The target is a protein from Terrabacteria group bacteria, annotated as "Pathogenicity locus"; the sequence used here may be just one domain of it. The binder is a 118-residue nanobody (VHH).

Target sequence: MKSDLQVIPGIGKNMAQHLINAGYPTVESLKKQDPEEIYLKDCVNMGEKVDRCALYVYRLAVHYANHDGVLPQDKQNWWDWKDN

Starting nanobody: QVKLEESGGGLVQAGGSLRLSCAASGRTSSIYMTGWFRQTPGKERELVAAILRSSNIGHYADSVKGRFTISRDNAKSTVYLQMNSLKPEDTAVYYCAAGEELMDFGYWGPGTQVTVSS

Structure prediction before any mutation:
């Protein structure tokens, strides 16, 4: 496995590649990052707006990285990160 | 309402530089982010640089990274695109766009032509 990003719920091969291209190749690299900046970098890399579901996944991913893989009881899925 | 107006476009030799300005007027405090798009004939518009109103971090497409710099002056309600080491491939109409939410560009300038000759 080239990257540990896919351990994060909601991150498959495609989303992991988006994060790698944006400069976030590992769970460690997501620590203390701002999900909106990650999403914006992803959009600029793609040259267009990426589906907003990616933003929700990135919110989950940063939390996951910052908290040793522990997510809030009520926010276990990426769609739970839609608000905020 | 927010109105955007680009300036600074023109004709430049390859290897040269231009600085585009995007002046915003109206309810500019509602702006959350600003981006620069470019469009060549027969192609869809491409987002090449973006910045959040609250951030000093510019984001760039790979095709312009290291050559273009986006910056903002909130006191003047103006966003800039410094374009260095210009290539003929950079020839396009450049549009400033702004949104009140992340990646939701509801305001657009009329565009400014940039032409890079070899």
């Amino acid at each position: 496995m080239k990257s540990d990003l896919q351990v994060i719920p909601g991150i498959g091969k495609n989303m992991a590649q988006h994060l790698i291209n944006a400069g976030y190749p590992t769970v460690e690299s997501l620590k203390k990052q701002d999900p909106e900046e990650i999403y914006l970098k992803d959009c600029v890399n793609m040259g267009e707006k990426v589906d907003r579901c990616a933003l929700y996944v990135y919110r989950l991913a940063v939390h996951y990285a910052n908290h040793d893989g522990v997510l809030p009881q009520d926010k276990q899925n990426w769609w739970d990160w839609k608000d905020n | 309402q927010v109105k955007l107006e680009e300036s600074g476009g023109g004709l430049v030799q390859a290897g040269g530089s231009l600085r585009l300005s995007c002046a915003a007027s109206g309810r500019t405090s509602s702006i959350y982010m600003t981006g620069w798009f470019r469009q060549t004939p027969g192609k869809e518009r491409e987002l090449v640089a973006a910045i959040l109103r609250s951030s000093n971090i510019g984001h760039y497409a790979d095709s312009v990274k290291g050559r273009f710099t986006i910056s903002r002056d909130n006191a003047k309600s103006t966003v800039y695109l410094q374009m260095n080491s210009l290539k003929p491939e950079d020839t396009a109409v450049y549009y400033c766009a702004a949104g009140e939410e992340l990646m939701d560009f509801g305001y657009w300038g009329p565009g400014t032509q940039v032409t890079v000759s070899s």

The site spans the target's helical residues E36, E37, Y39, L40, K41, C43, V44 and R52, together with loop residues D34, G47, E48 and K49. Numbering runs sequentially along each chain, not by an antibody scheme. All structures and outcomes here are a model's predictions, plausible but untested by experiment. Each round makes substitutions in the parent, the best design up to that point, and is judged against it.

## Round 1: positions 32 and 56

Y32->H + N56->D comes out far ahead in the prediction and becomes the parent. In CDR1, Y32 lies against target E36 and hydrogen-bonds to it; the smaller histidine keeps the bond with less packing. Position 56, in CDR2, has no lasting contact with the target as either residue. Histidine is a reasonable partner for a carboxylate, but the contacts do not explain so large a gain, and this round cannot divide the credit.

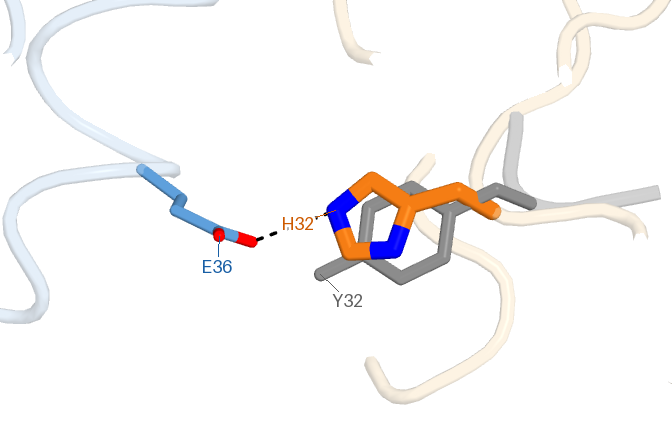
Y32->H beside target E36, with the old side chain in gray, the new one in orange and target residues in blue. Dashes in these pictures mark polar contacts in a single prediction; the text goes by what most predictions agree on, which may be fewer bonds.

## Round 2: position 102

With L102->A, predicted affinity falls sharply, and the parent stays. This CDR3 leucine rests against target E36, Y39 and L55. Alanine reaches only Y39, although its backbone now hydrogen-bonds to target R52 and binder H32 settles against E36. The lost nonpolar surface probably outweighs those gains in this parent.

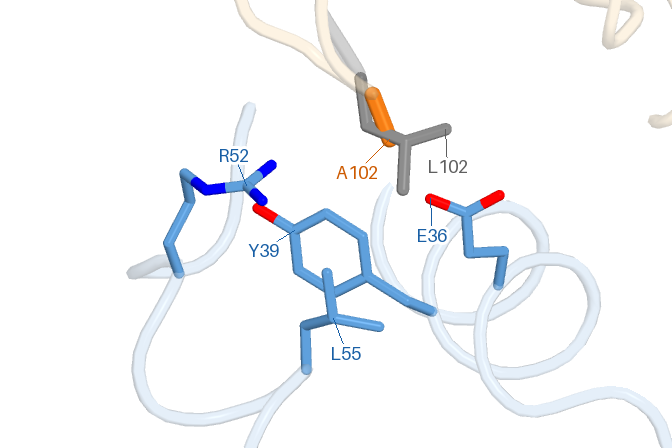
L102->A with target E36, Y39, R52 and L55.

## Round 3: positions 57, 102 and 104

I57->T + L102->A + D104->E ranks far lower and is dropped. In CDR2, threonine only grazes target E37, which isoleucine lies against. A102 again gives up target E36 and L55 while bonding to R52. In CDR3, E104 preserves the aspartate's salt bridge to target K49, and binder M103 gains contact with target L40. The alanine alone could account for the result, so little can be said about the other two.

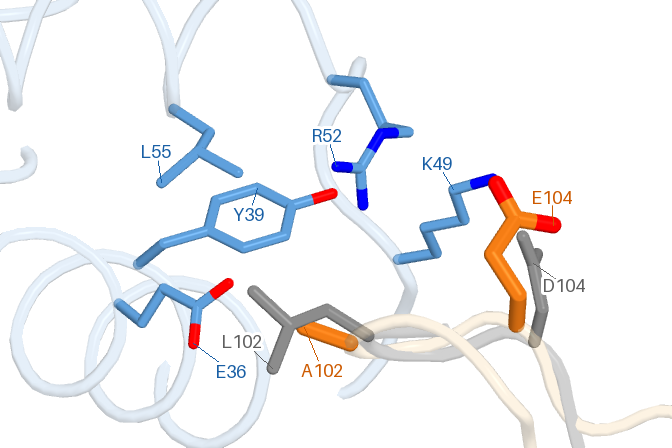
L102->A and D104->E with target E36, Y39, K49, R52 and L55.

## Round 4: position 51

I51->F underperforms in silico and is not kept. Both side chains at this CDR2 position merely brush target L40, so the ring adds no useful surface. Meanwhile, binder H59 loses its packing against target E37, suggesting that the extra bulk disturbs neighboring residues.

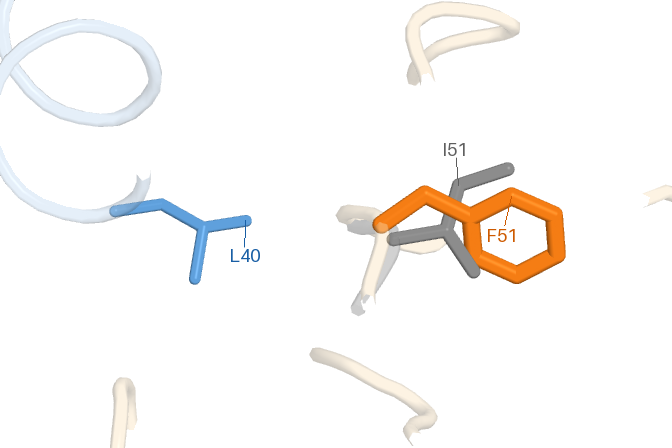
I51->F near target L40.

## Round 5: positions 102 and 104

L102->A + D104->E comes out far behind in the prediction, leaving the parent unchanged. A102 retains none of the leucine's packing against target E36, Y39 and L55, offering only a backbone hydrogen bond to R52. E104 moves its salt bridge from target K49 to R52 and lies against that arginine. The new pairing apparently cannot make up for the missing leucine.

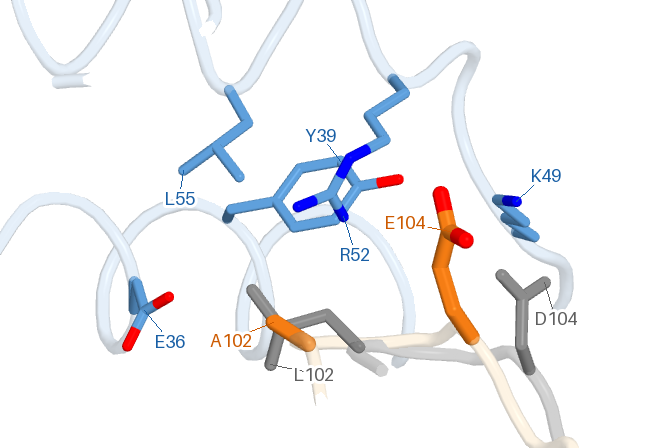
L102->A and D104->E alongside target E36, Y39, K49, R52 and L55.

## Round 6: positions 33, 102 and 104

M33->W + L102->A + D104->E ranks higher, and all three substitutions are carried forward. Round 5 differs only in lacking the tryptophan, so M33->W is what turns the result around. Yet this CDR1 residue loses the methionine's contact with target L40 and forms no persistent one of its own.

The gains lie elsewhere. Binder framework residue L47 now meets target C43 and forms a backbone-to-backbone hydrogen bond with target G47, while binder H32 rests against E36. A102 touches target Y39 and bonds to R52, and E104 pairs with K49. Tryptophan may act indirectly, reshaping the binding face or filling space freed by the smaller residue 102.

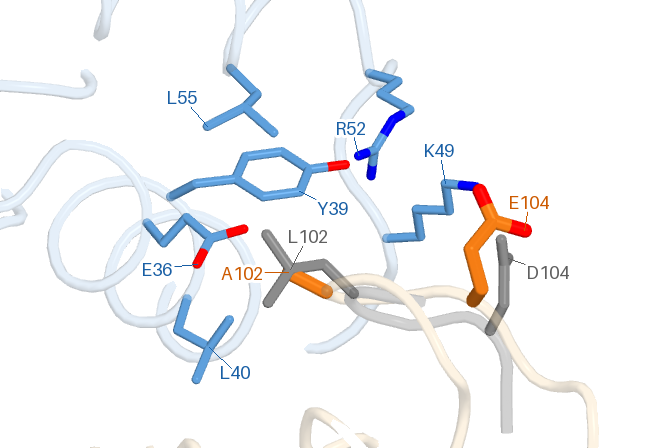
L102->A and D104->E amid target E36, Y39, L40, K49, R52 and L55.

## Round 7: positions 50, 52 and 103

A50->L + L52->D + M103->R is predicted to destabilize the complex severely and is discarded. The model cannot place this variant reliably, so only the old contacts offer clues. In CDR2, A50 sits against target L40, and L52 covers target E36, E37 and L40. In CDR3, M103 lies along target Y39, C43 and K49, with a backbone hydrogen bond to K49. Leucine could crowd L40, aspartate would face acidic residues and arginine would approach a lysine; any of these could be responsible.

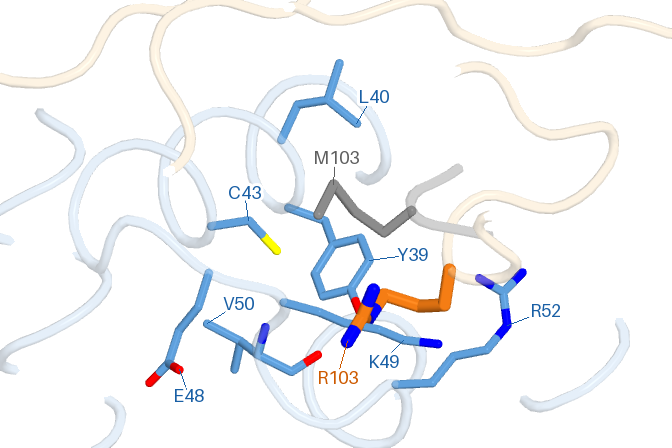
M103->R, laid onto the parent's pose, with target Y39, L40, C43, E48, K49, V50 and R52.

## Round 8: positions 52, 55 and 104

L52->W + S55->N + E104->Q underperforms badly in silico, and the parent stands. Again, no trustworthy binding arrangement emerges. Tryptophan may be too large for the leucine's place against target E36, E37 and L40. Asparagine alters the CDR2 serine that hydrogen-bonds to E37, and glutamine removes the charge that pairs with target K49. Their effects cannot be separated here.

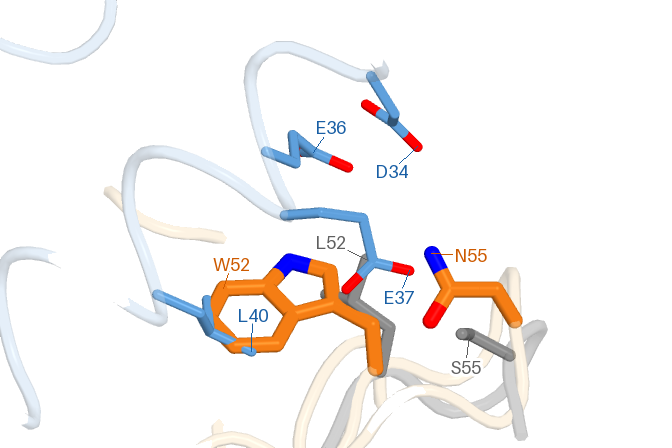
L52->W and S55->N, laid onto the parent's pose, with target D34, E36, E37 and L40.

## Round 9: positions 52, 57 and 59

Predicted affinity falls steeply with L52->W + I57->K + H59->W, which is set aside. The variant's position on the target is uncertain. All three original CDR2 residues touch target E37, and H59 also hydrogen-bonds to it while reaching L40, K41 and V44. Lysine could in principle pair with E37, but two tryptophans probably overfill this closely fitted region.

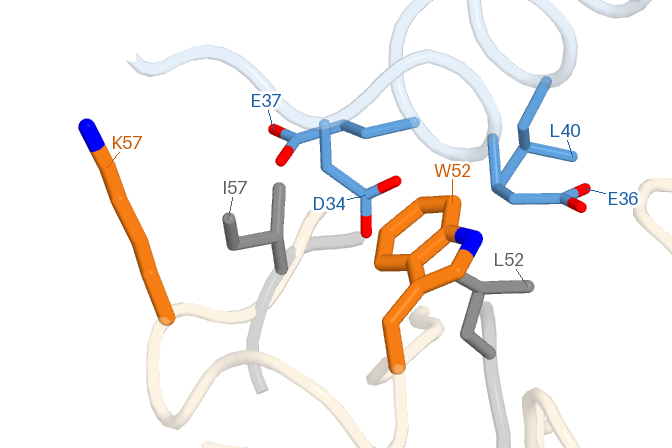
L52->W and I57->K with target D34, E36, E37 and L40.

## Round 10: positions 50 and 104

A50->G + E104->K ranks far below the parent and goes no further. Without the alanine's methyl group against target L40, residue 50 only skims L40 and V44. Reversing the charge at 104 removes the salt bridge to target K49, and the lysine finds no stable partner. Binder E101 also ends up near the like-charged target D83. Both poorer packing and poorer charge matching are plausible causes.

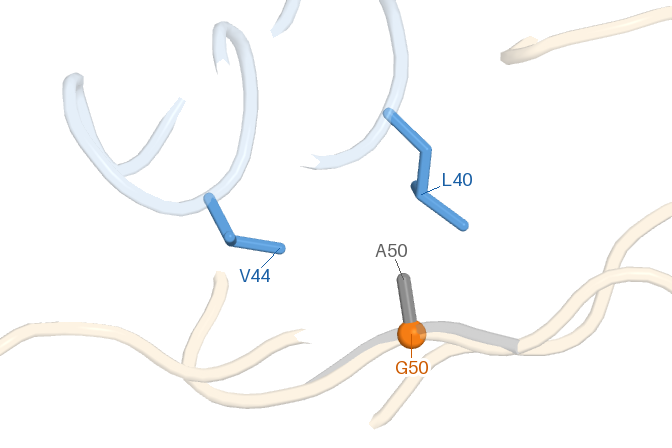
A50->G near target L40 and V44.

## Round 11: position 57

I57->T alone comes out behind in the prediction and is not adopted. As in round 3, threonine scarcely reaches target E37. A glutamate has a nonpolar stem as well as a charged tip, and isoleucine probably covers that stem better, while the threonine hydroxyl supplies no compensating bond.

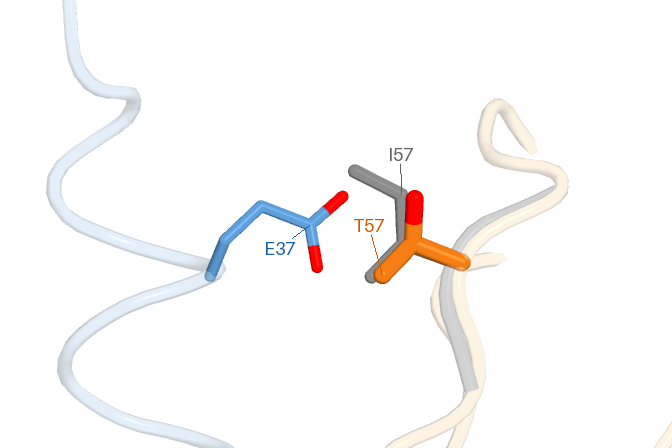
I57->T beside target E37.

## Round 12: positions 32 and 57

With H32->Y + I57->T, the design ranks far lower, so the parent remains. The fall is larger than with I57->T alone, which points to a preference for histidine at 32 and suggests that it contributed in round 1. Local contacts do not show why, since both rings lie against target E36 and hydrogen-bond to it. T57 again has little hold on target E37, and binder E101 loses its packing against target R52.

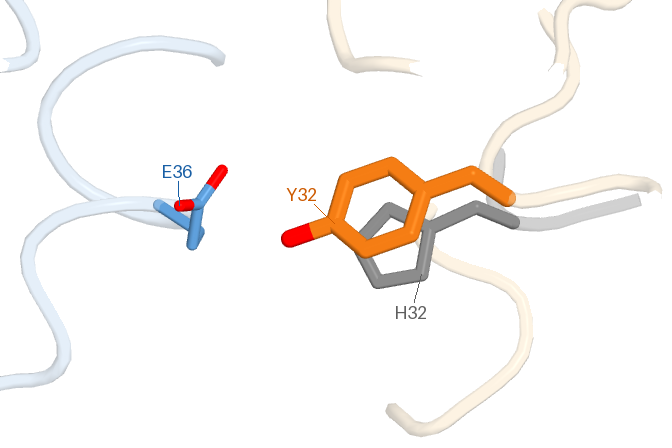
H32->Y beside target E36.

## Round 13: position 29

S29->D leaves the prediction essentially unchanged and is not carried forward. Neither serine nor aspartate at this CDR1 position engages the target consistently, so the added charge probably has little to attract or repel.

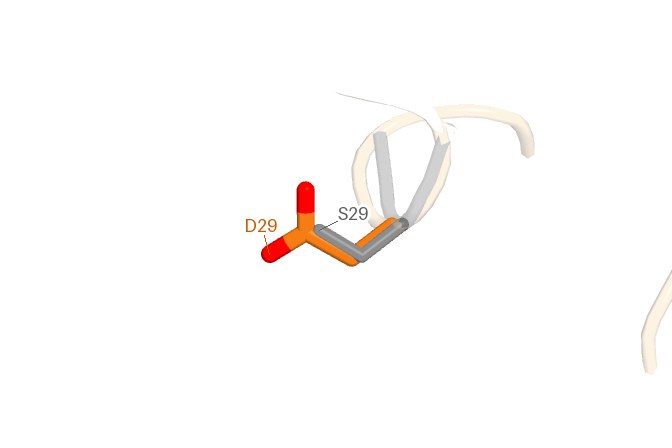
S29->D, with no target residue close enough to be drawn.

## Round 14: position 105

F105->L outperforms the parent in silico and replaces it. The CDR3 phenylalanine lies against target K49, whereas leucine makes no sustained target contact. Around it, binder A102 gains contact with target E36 and binder M103 with L40. In exchange, M103 loses its backbone hydrogen bond to K49, and binder H59 leaves target V44. Removing the ring may let CDR3 sit more favorably against the helix.

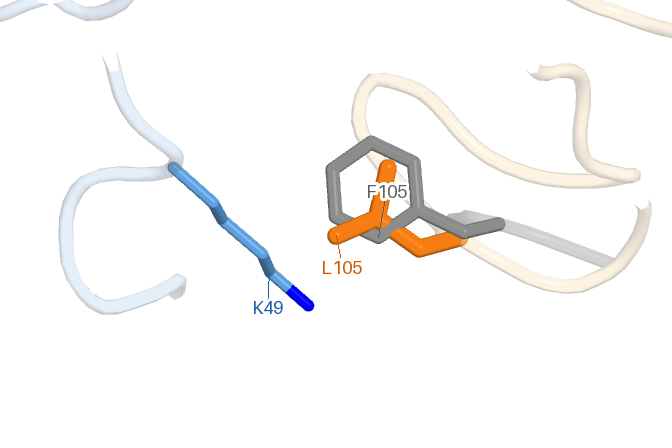
F105->L near target K49.

## Round 15: position 52

L52->W is predicted to destabilize the complex greatly and is rejected. The model finds no dependable placement, just as in rounds 8 and 9, so this substitution could by itself explain both earlier results. The leucine's space against target E36, E37 and L40 seems too tight for an indole ring.

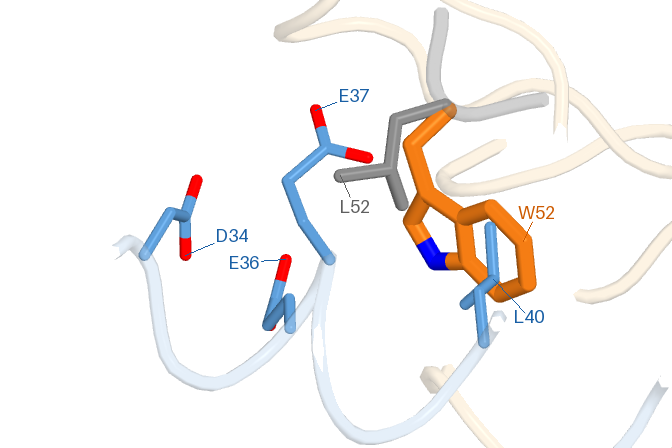
L52->W, laid onto the parent's pose, with target D34, E36, E37 and L40.

## Round 16: positions 32, 57 and 59

Predicted affinity falls a long way with H32->N + I57->H + H59->V, and the parent is retained. N32 loses both the hydrogen bond and the packing with target E36. V59 touches target L40, K41 and V44 but gives up E37, where H57 keeps the isoleucine's contact and adds a hydrogen bond.

Elsewhere, binder S55 loses its bond to E37 and binder Y60 its backbone bond to target K41. Binder A102 gains contact with target Y39 and L40, and binder K65 moves away from the like-charged K41. The lost hydrogen bonds probably outweigh these gains, though no single substitution can be blamed.

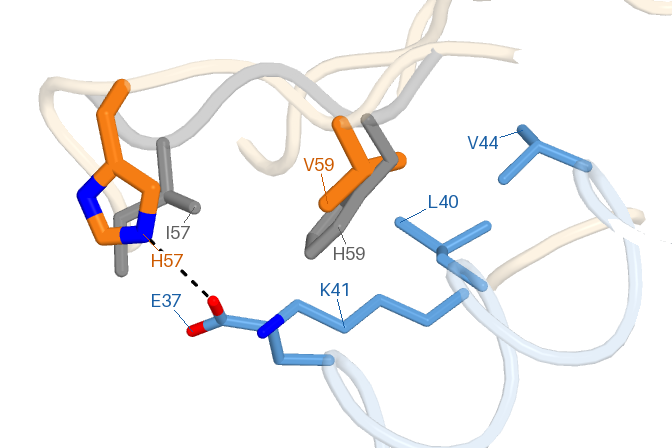
H59->V and I57->H with target E37, L40, K41 and V44.

## The resulting design

The best design comes from round 14 and carries Y32->H + M33->W + N56->D + L102->A + D104->E + F105->L. It ranks far above the starting nanobody, and its interface is predicted with confidence.

Final sequence: QVKLEESGGGLVQAGGSLRLSCAASGRTSSIHWTGWFRQTPGKERELVAAILRSSDIGHYADSVKGRFTISRDNAKSTVYLQMNSLKPEDTAVYYCAAGEEAMELGYWGPGTQVTVSS

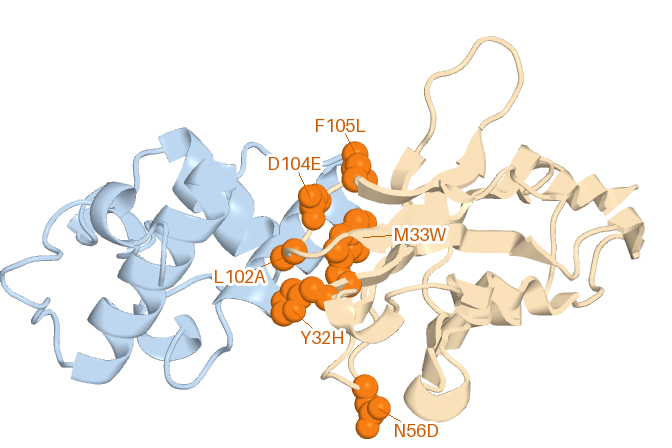
The whole final complex, with the target in pale blue, the binder in pale orange and side chains that differ from the start as orange spheres.

## What the target wants

The predictions favor hydrogen-bond donors and closely fitted aliphatic side chains around the target's acidic pair, E36 and E37. Binder H32 bonds to E36, S55 and H59 bond to E37, and L52 and I57 supply the packing. Target L40 is enclosed by binder A50, L52, H59 and M103, with the methionine also reaching target Y39, C43 and K49. The framework contributes too: binder L47 covers target C43 and V44 and bonds to the G47 backbone, while the backbone of binder Y60 bonds to target K41.

In CDR3, the predictions favor acidic residues near the target's basic ones. Binder E101 forms a salt bridge with target R52; E104 pairs with target K49 in earlier parents, though that bridge is not among the final contacts. Alanine at binder position 102, whose backbone bonds to R52, comes out ahead only alongside W33. Both W33 and L105 appear to help without directly holding the target.

The substitutions to avoid, on this computed evidence, are tryptophan at binder position 52, phenylalanine at 51, threonine at 57 and alanine at 102 without W33. Replacing H32 or H59, resizing A50 and putting positive charge at 103 or 104 also fare poorly, but only combinations test them. Like charges remain close between binder K65 and target K41, and between binder E44 and target E48; no round changes either binder residue.